# Swaps in a minibinder against a TfoX N-terminal domain-containing protein

The target was a TfoX N-terminal domain-containing protein from Nocardiaceae.

Target sequence: MAYDELLADRIRDALRDQESLREQKMFGGLAFMVRDRMVVCVGTENRALLVRVDGVREPEYLQLDGAHHAVMGKGRSMGEGWITVDAEALTSEQALQFWVGAALEHHADT

Starting binder: ELTLKEILENLGLSDLEITALELLFFMGMTIIDYTKENGIMRVIVQPAGEPEPFQVEFEFDEDGTVYMRVDDDETLIYEVELLN

Predicted structure:
Amino acid sequence: MAYDELLADRIRDALRDQESLREQKMFGGLAFMVRDRMVVCVGTENRALLVRVDGVREPEYLQLDGAHHAVMGKGRSMGEGWITVDAEALTSEQALQFWVGAALEHHADT
Amino acid sequence: ELTLKEILENLGLSDLEITALELLFFMGMTIIDYTKENGIMRVIVQPAGEPEPFQVEFEFDEDGTVYMRVDDDETLIYEVELLN
Repeated sequence: MAYDELLADRIRDALRDQESLREQKMFGGLAFMVRDRMVVCVGTENRALLVRVDGVREPEYLQLDGAHHAVMGKGRSMGEGWITVDAEALTSEQALQFWVGAALEHHADT
Repeated sequence: ELTLKEILENLGLSDLEITALELLFFMGMTIIDYTKENGIMRVIVQPAGEPEPFQVEFEFDEDGTVYMRVDDDETLIYEVELLN
């Protein structure tokens, strides 16, 4: 199972200035790690981007088009702040930068 | 002090088993318990802010391929190419 390589390139560019950036295959996709903590994960064609945002802001983010609380299996929550974003919602660079920024905000606070 | 990886190595876990547990740790899961038998590792995890733990099962195939299962949904985690 392969992750979306074009999206991964866009994420790589968005994170190029982050400290200790590295990539690790996980979840059947490609996780981007900053200071050994995951910021985002690029998924397969059915799940475009997995991000973690501040839990207090999660309800407001879930109102956005293409944003869903992240689950595994038959509806097992991945935990507070975990959101998946549909590929359709990431076609513009502005949308990509928004979600990367939300993930970096959480990452900086933790 | 010991890193998480060093702690897990001291418990006699293989590199692949350690990687599987580190995946859960990167997700922010609390690892409550695990058991190992016949190439399968079953882990009970608690996700952040959620009341109920659940089981994650890892299967380690002979060629080094690793699968993760939650409620019978299977995900390929590692391929032979990643292990070389």

All structures and binding effects here were predicted by a model, and experiments might show otherwise.

## Round 1: A48G/F54A/D71L

Our model estimated that A48G/F54A/D71L greatly diminished binding. In the starting binder, Ala48 shared a backbone hydrogen bond with target Glu80, and Phe54 lay against target Arg76. Binder Asp71 formed a salt bridge with that arginine and hydrogen-bonded to the backbone of target Lys74. Leucine's side chain can do neither, but the variant could not be placed reliably, and no swap could be singled out.

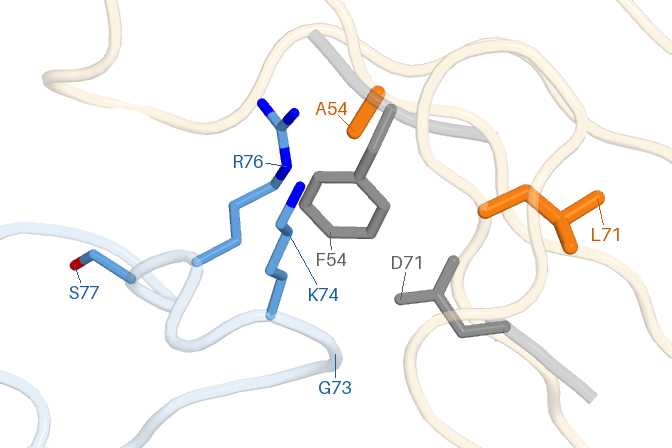
D71L and F54A near target Lys74 and Arg76, with old side chains gray, new ones orange and target residues blue. In every panel, a dashed line is a polar contact in that particular model; the text follows the consensus of the predictions, so the two can differ.

## Round 2: V70Q

By the model's reckoning, V70Q made a weaker binder than the starting design. Binder Val70 had rested on target Met72, Gly73 and Arg76. No dependable complex emerged, though a longer, polar side chain plausibly suited this patch less well.

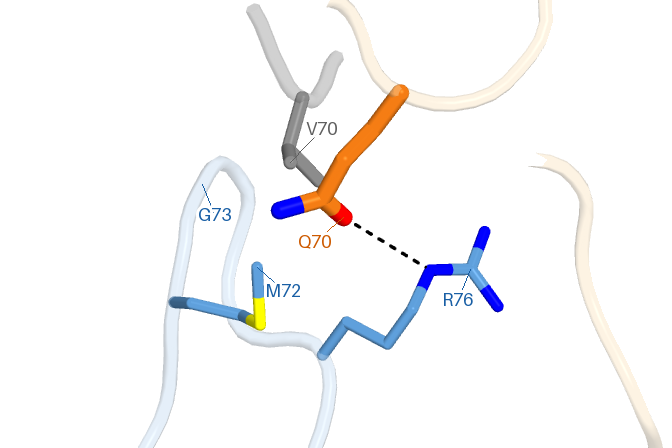
V70Q beside target Met72, Gly73 and Arg76.

## Round 3: L24F/G28D

In predicted binding, L24F/G28D had the advantage over the starting design. Binder Gly28 had only grazed target Arg52, whereas Asp28 formed a salt bridge with it. Neither residue at binder position 24 made a consistent contact. Elsewhere, target Phe27 traded binder Thr75 for Met68. The new charge pair seemed the likelier cause, although it was not tested alone. Both swaps were carried forward.

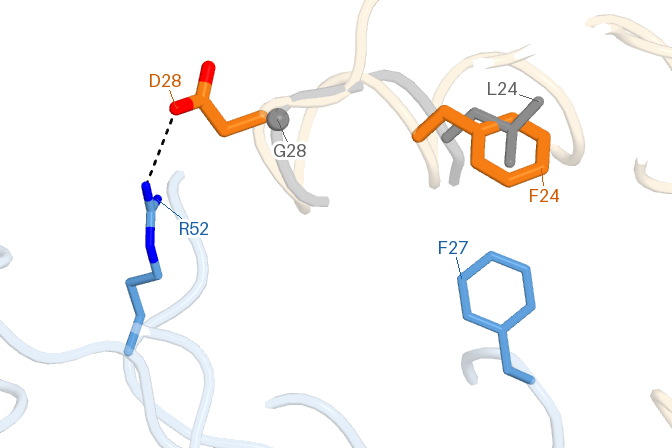
G28D and L24F with target Phe27 and Arg52.

## Round 4: F26R/P47F/F54Q

The model suggested that F26R/P47F/F54Q left affinity far lower than before. Binder Phe26 had covered target Met26 and Met33, binder Pro47 had met target Met78, and binder Phe54 had touched target Met72 and Arg76. Replacing two aromatic rings with polar groups probably cost hydrophobic contact, but there was no trustworthy pose to confirm it.

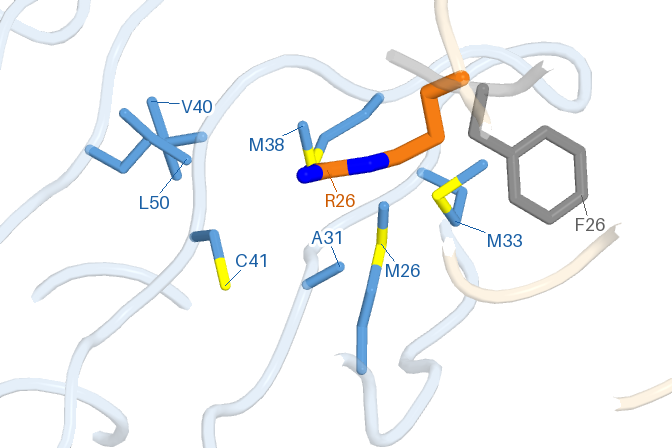
F26R, overlaid on the earlier design's pose, near target Met26, Met33 and Met38.

## Round 5: M27L/P47G/Y78Q

Our model estimated that M27L/P47G/Y78Q boosted binding. Binder Leu27 kept the methionine's contacts with target Met78 and Trp82, including a backbone hydrogen bond to the latter, but dropped those with target Met26 and Phe27. Binder Gly47 only brushed target Met78, while binder Gln78 reached target Phe27, which the tyrosine had not steadily done. Leucine, being less flexible than methionine, may have been easier to fix in place, but the credit could not be divided. All three swaps were kept.

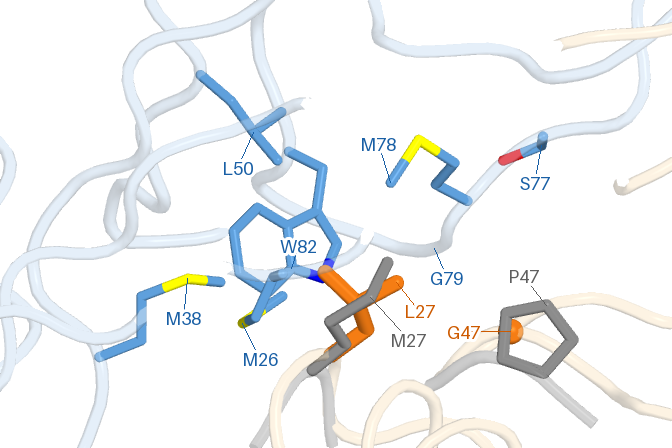
M27L and P47G with target Met26, Met78, Gly79 and Trp82.

## Round 6: L16R

By the model's reckoning, the L16R variant bound more weakly than the best design so far. Neither residue at this position in the binder's second helix steadily touched the target. Binder Glu50 lost its hydrogen bond and packing with target Ser77, for reasons the contacts did not reveal.

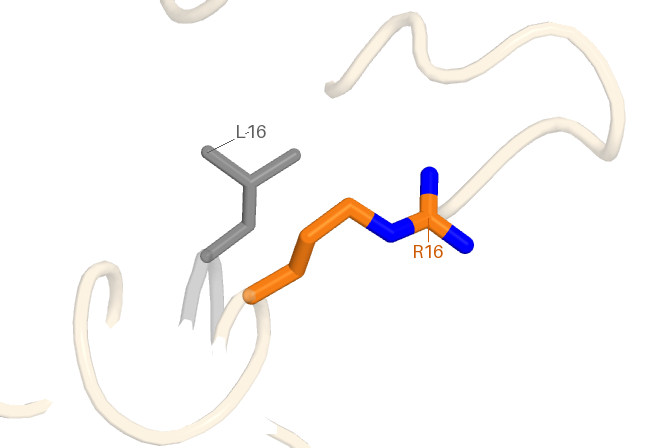
L16R, with no target residue close enough to draw.

## Round 7: L27Y/I77V

Against L27Y/I77V, the best design so far held a large advantage in predicted binding. Binder Tyr27 reached further, adding target Met26, Met38 and Leu50, and binder Val77 gained a backbone hydrogen bond with target Gly28. However, the hydrogen bonds to target Trp82, Glu80 and Ser77 disappeared. The bulky ring may have pushed these partners apart.

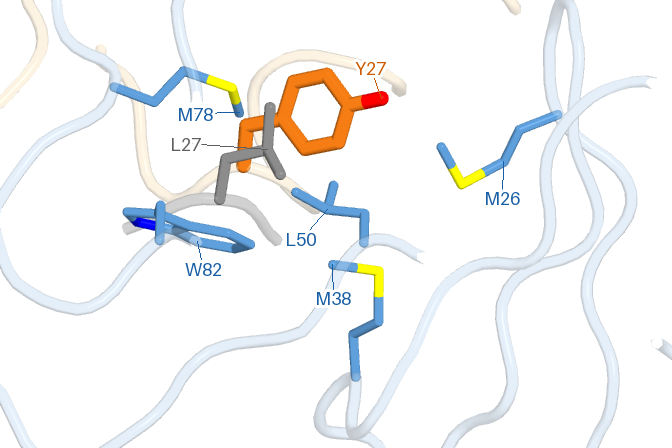
L27Y among target Met26, Met38, Leu50, Met78 and Trp82.

## Round 8: N84R

The model suggested that N84R left affinity about where it was. The binder's terminal Asn84 had skimmed target Gln24 and Lys25, and arginine found no lasting partner, so little appeared to be at stake. The swap was not kept.

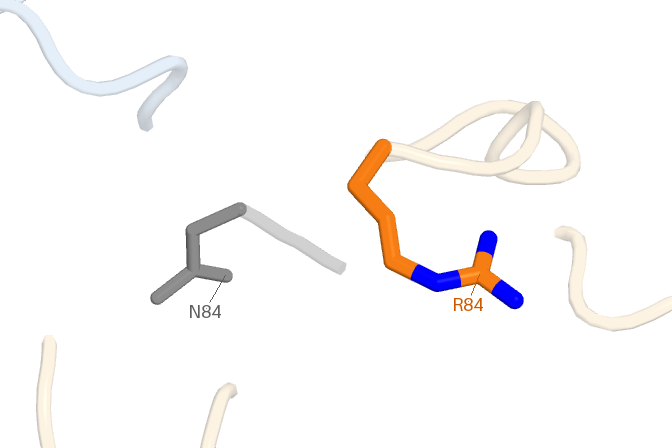
N84R, with the old binder overlaid on the new pose and no target residue near enough to draw.

## Round 9: D71E

Our model estimated that D71E did not appreciably change binding. Binder Glu71 retained the salt bridge with target Arg76 but let go of target Lys74, which binder Asp73 now touched. Preserving the charge pair may have been enough. The binder kept Asp71.

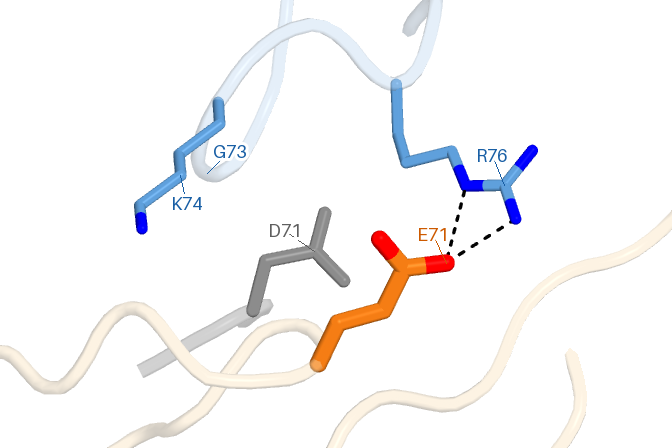
D71E beside target Gly73, Lys74 and Arg76.

## Round 10: V70Y/I77F

By the model's reckoning, V70Y/I77F gave a weaker binder than the best design so far. Binder Tyr70 touched target Met72 and Gly73 just as valine had, while binder Phe77 lost the isoleucine's contact with target Phe27. Binder Asp71 also lost its hydrogen bond to target Lys74. One or both rings may have been too large for these strand positions.

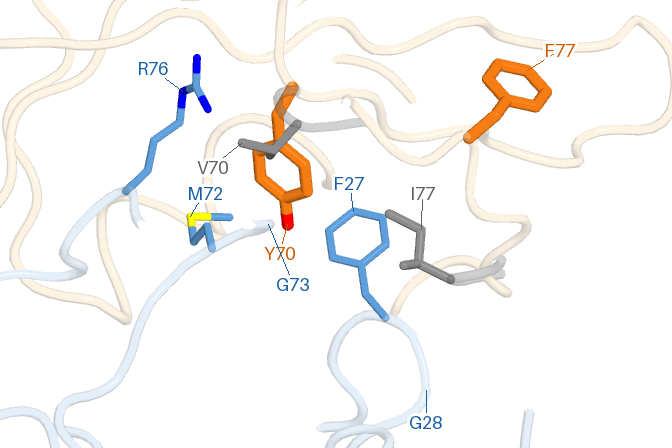
V70Y and I77F with target Phe27, Met72 and Gly73.

## Round 11: A20S/L27V/D71S

Between A20S/L27V/D71S and the best design so far, predicted binding strongly favored the latter. Binder Ala20 had touched target Phe27, and serine made that spot more polar. Valine shortened the side chain facing target Met78 and Trp82, and D71S removed the charge paired with target Arg76. Any of these could have mattered, and the variant's placement was uncertain.

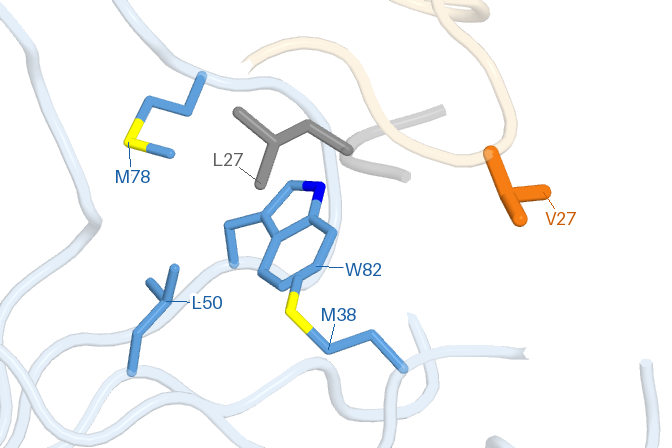
L27V, overlaid on the earlier design's pose, near target Met78 and Trp82.

## Round 12: T19A/L27S/F54M

The model suggested that T19A/L27S/F54M left affinity much lower, and it settled on no clear binding mode. Binder Thr19 had lacked a stable contact, so suspicion fell on losing the leucine against target Met78 and Trp82, or the ring against target Met72 and Arg76.

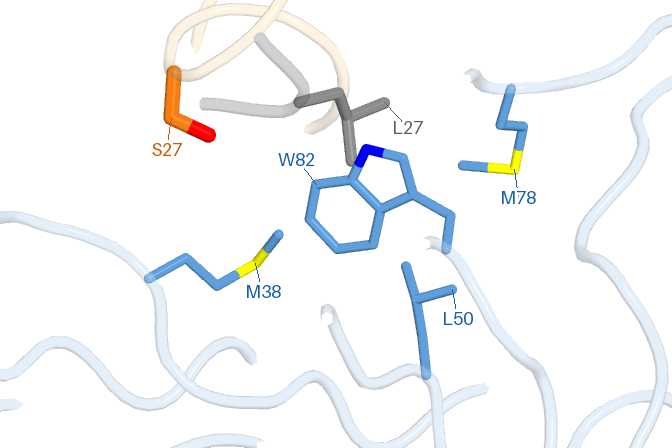
L27S, overlaid on the earlier design's pose, near target Met78 and Trp82.

## Round 13: L23G

Our model estimated that L23G boosted binding. Leu23, in the binder's second helix, had leaned on target Met26, whereas glycine made only glancing contact with target Met26 and Phe27. Binder Ile77 gained contact with target Gly28. Although glycine usually destabilizes helices, removing bulk may have let this target loop settle closer. The swap was carried forward.

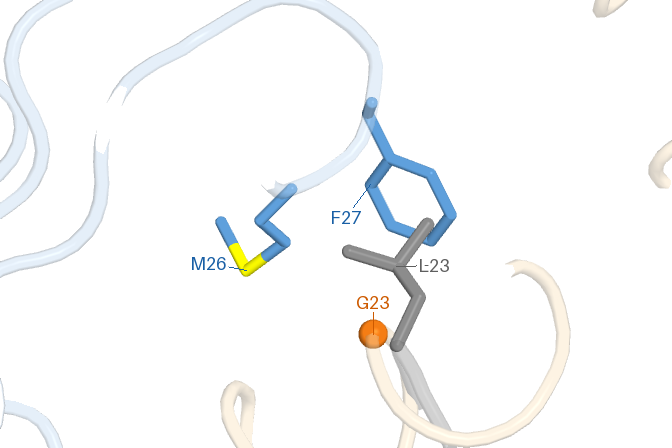
L23G beside target Met26 and Phe27.

## Round 14: A48P

By the model's reckoning, the A48P variant was a weaker binder than the best design so far. The backbone hydrogen bond from this binder loop to target Glu80 vanished, as did that between binder Leu27 and target Trp82. Proline lacks an amide hydrogen and restricts the backbone, either of which could explain the result.

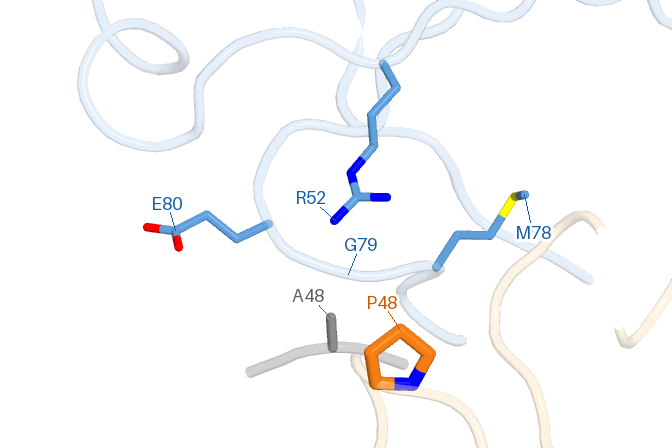
A48P near target Met78, Gly79 and Glu80.

## Round 15: L27I/D71E/L76R

In predicted binding, L27I/D71E/L76R fell far behind the best design so far. Binder Leu27 had by now come into contact with target Met26 and Phe27; isoleucine lost both, along with the hydrogen bond to target Trp82. Binder Glu71 and Asp73 lacked the earlier bonds to target Lys74, and binder position 76 stayed peripheral. Since D71E alone had been about neutral, isoleucine's branching near the backbone was a plausible but unproven cause.

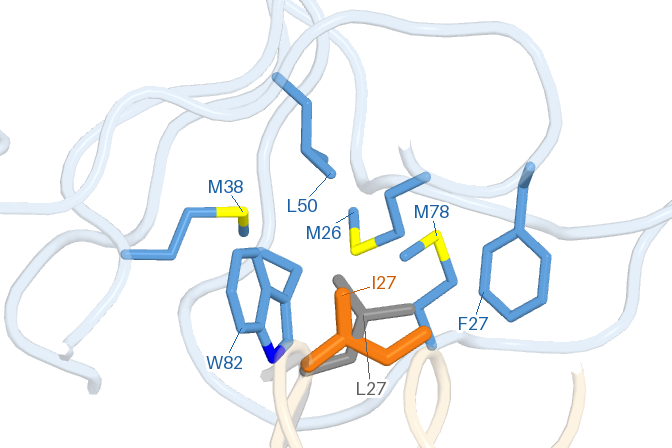
L27I with target Met26, Phe27, Met78 and Trp82.

## Round 16: L27V/A48G/I77L

The model suggested that L27V/A48G/I77L left affinity far lower than before. The swaps altered the binder's partners for target Trp82, Glu80 and Phe27, respectively, and no convincing complex formed. Valine's shorter reach and glycine's flexibility may both have contributed.

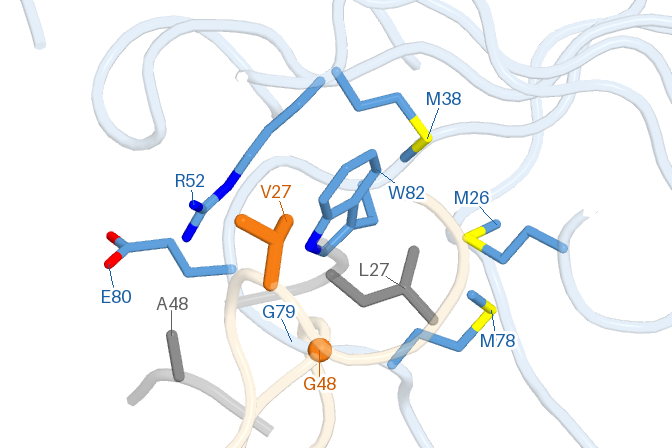
L27V and A48G, overlaid on the earlier design's pose, near target Met78, Glu80 and Trp82.

## Round 17: F25D

Our model estimated that F25D sharply diminished binding. Neither residue at binder position 25 steadily touched the target, yet the hydrogen bonds to target Trp82, Glu80 and Ser77 were lost. The phenylalanine may have supported the binder's own fold in a way that a charged aspartate could not.

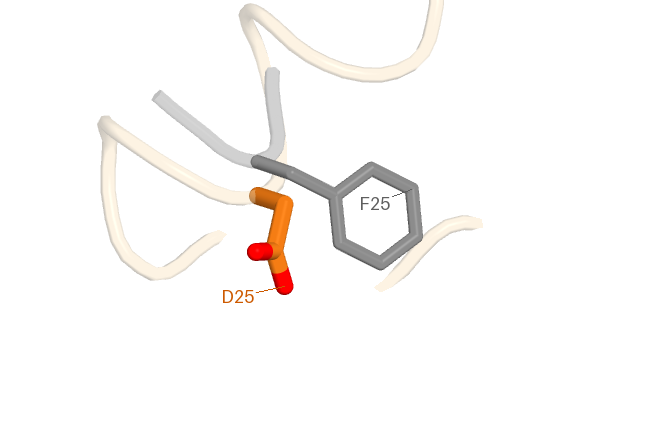
F25D, with no target residue close enough to draw.

## The final design: L23G/L24F/M27L/G28D/P47G/Y78Q

The best design overall came from round 13. It was predicted to bind far better than the start, with a confidently modelled interface.

Final binder: ELTLKEILENLGLSDLEITALEGFFFLDMTIIDYTKENGIMRVIVQGAGEPEPFQVEFEFDEDGTVYMRVDDDETLIQEVELLN

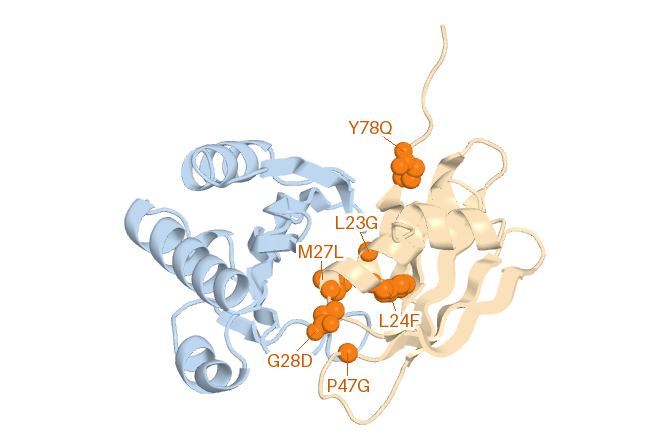
The final complex, with the target pale blue, the binder pale orange and side chains that differ from the start as orange spheres.

## What the predictions favored

The predictions favored hydrophobic binder side chains against the target's methionines and aromatic rings. Binder Phe26 covered target Met26 and Met33, and binder Leu27 sat against target Met78 and Trp82. The binder's Phe54, Met68 and Val70 gathered around target Met72, while its Phe24, Phe58 and Ile77 met target Phe27. Nearby, at binder position 23, glycine was preferred to leucine.

They also favored acidic partners for the target's basic residues: binder Asp28, Asp71 and Asp73 paired with target Arg52, Arg76 and Lys74, respectively, and glutamate served about equally at binder position 71. Hydrogen bonds from binder Leu27, Ala48 and Glu50 to target Trp82, Glu80 and Ser77 appeared worth preserving, since their loss repeatedly accompanied weaker predicted binding.

In the binder, single swaps argued against Pro48, Gln70, Arg16 and especially Asp25, though the last two had no steady contact with the target. Variants with tyrosine, serine, valine or isoleucine at binder position 27 all fared far worse, always alongside other swaps, so the predictions pointed to leucine there without isolating its effect.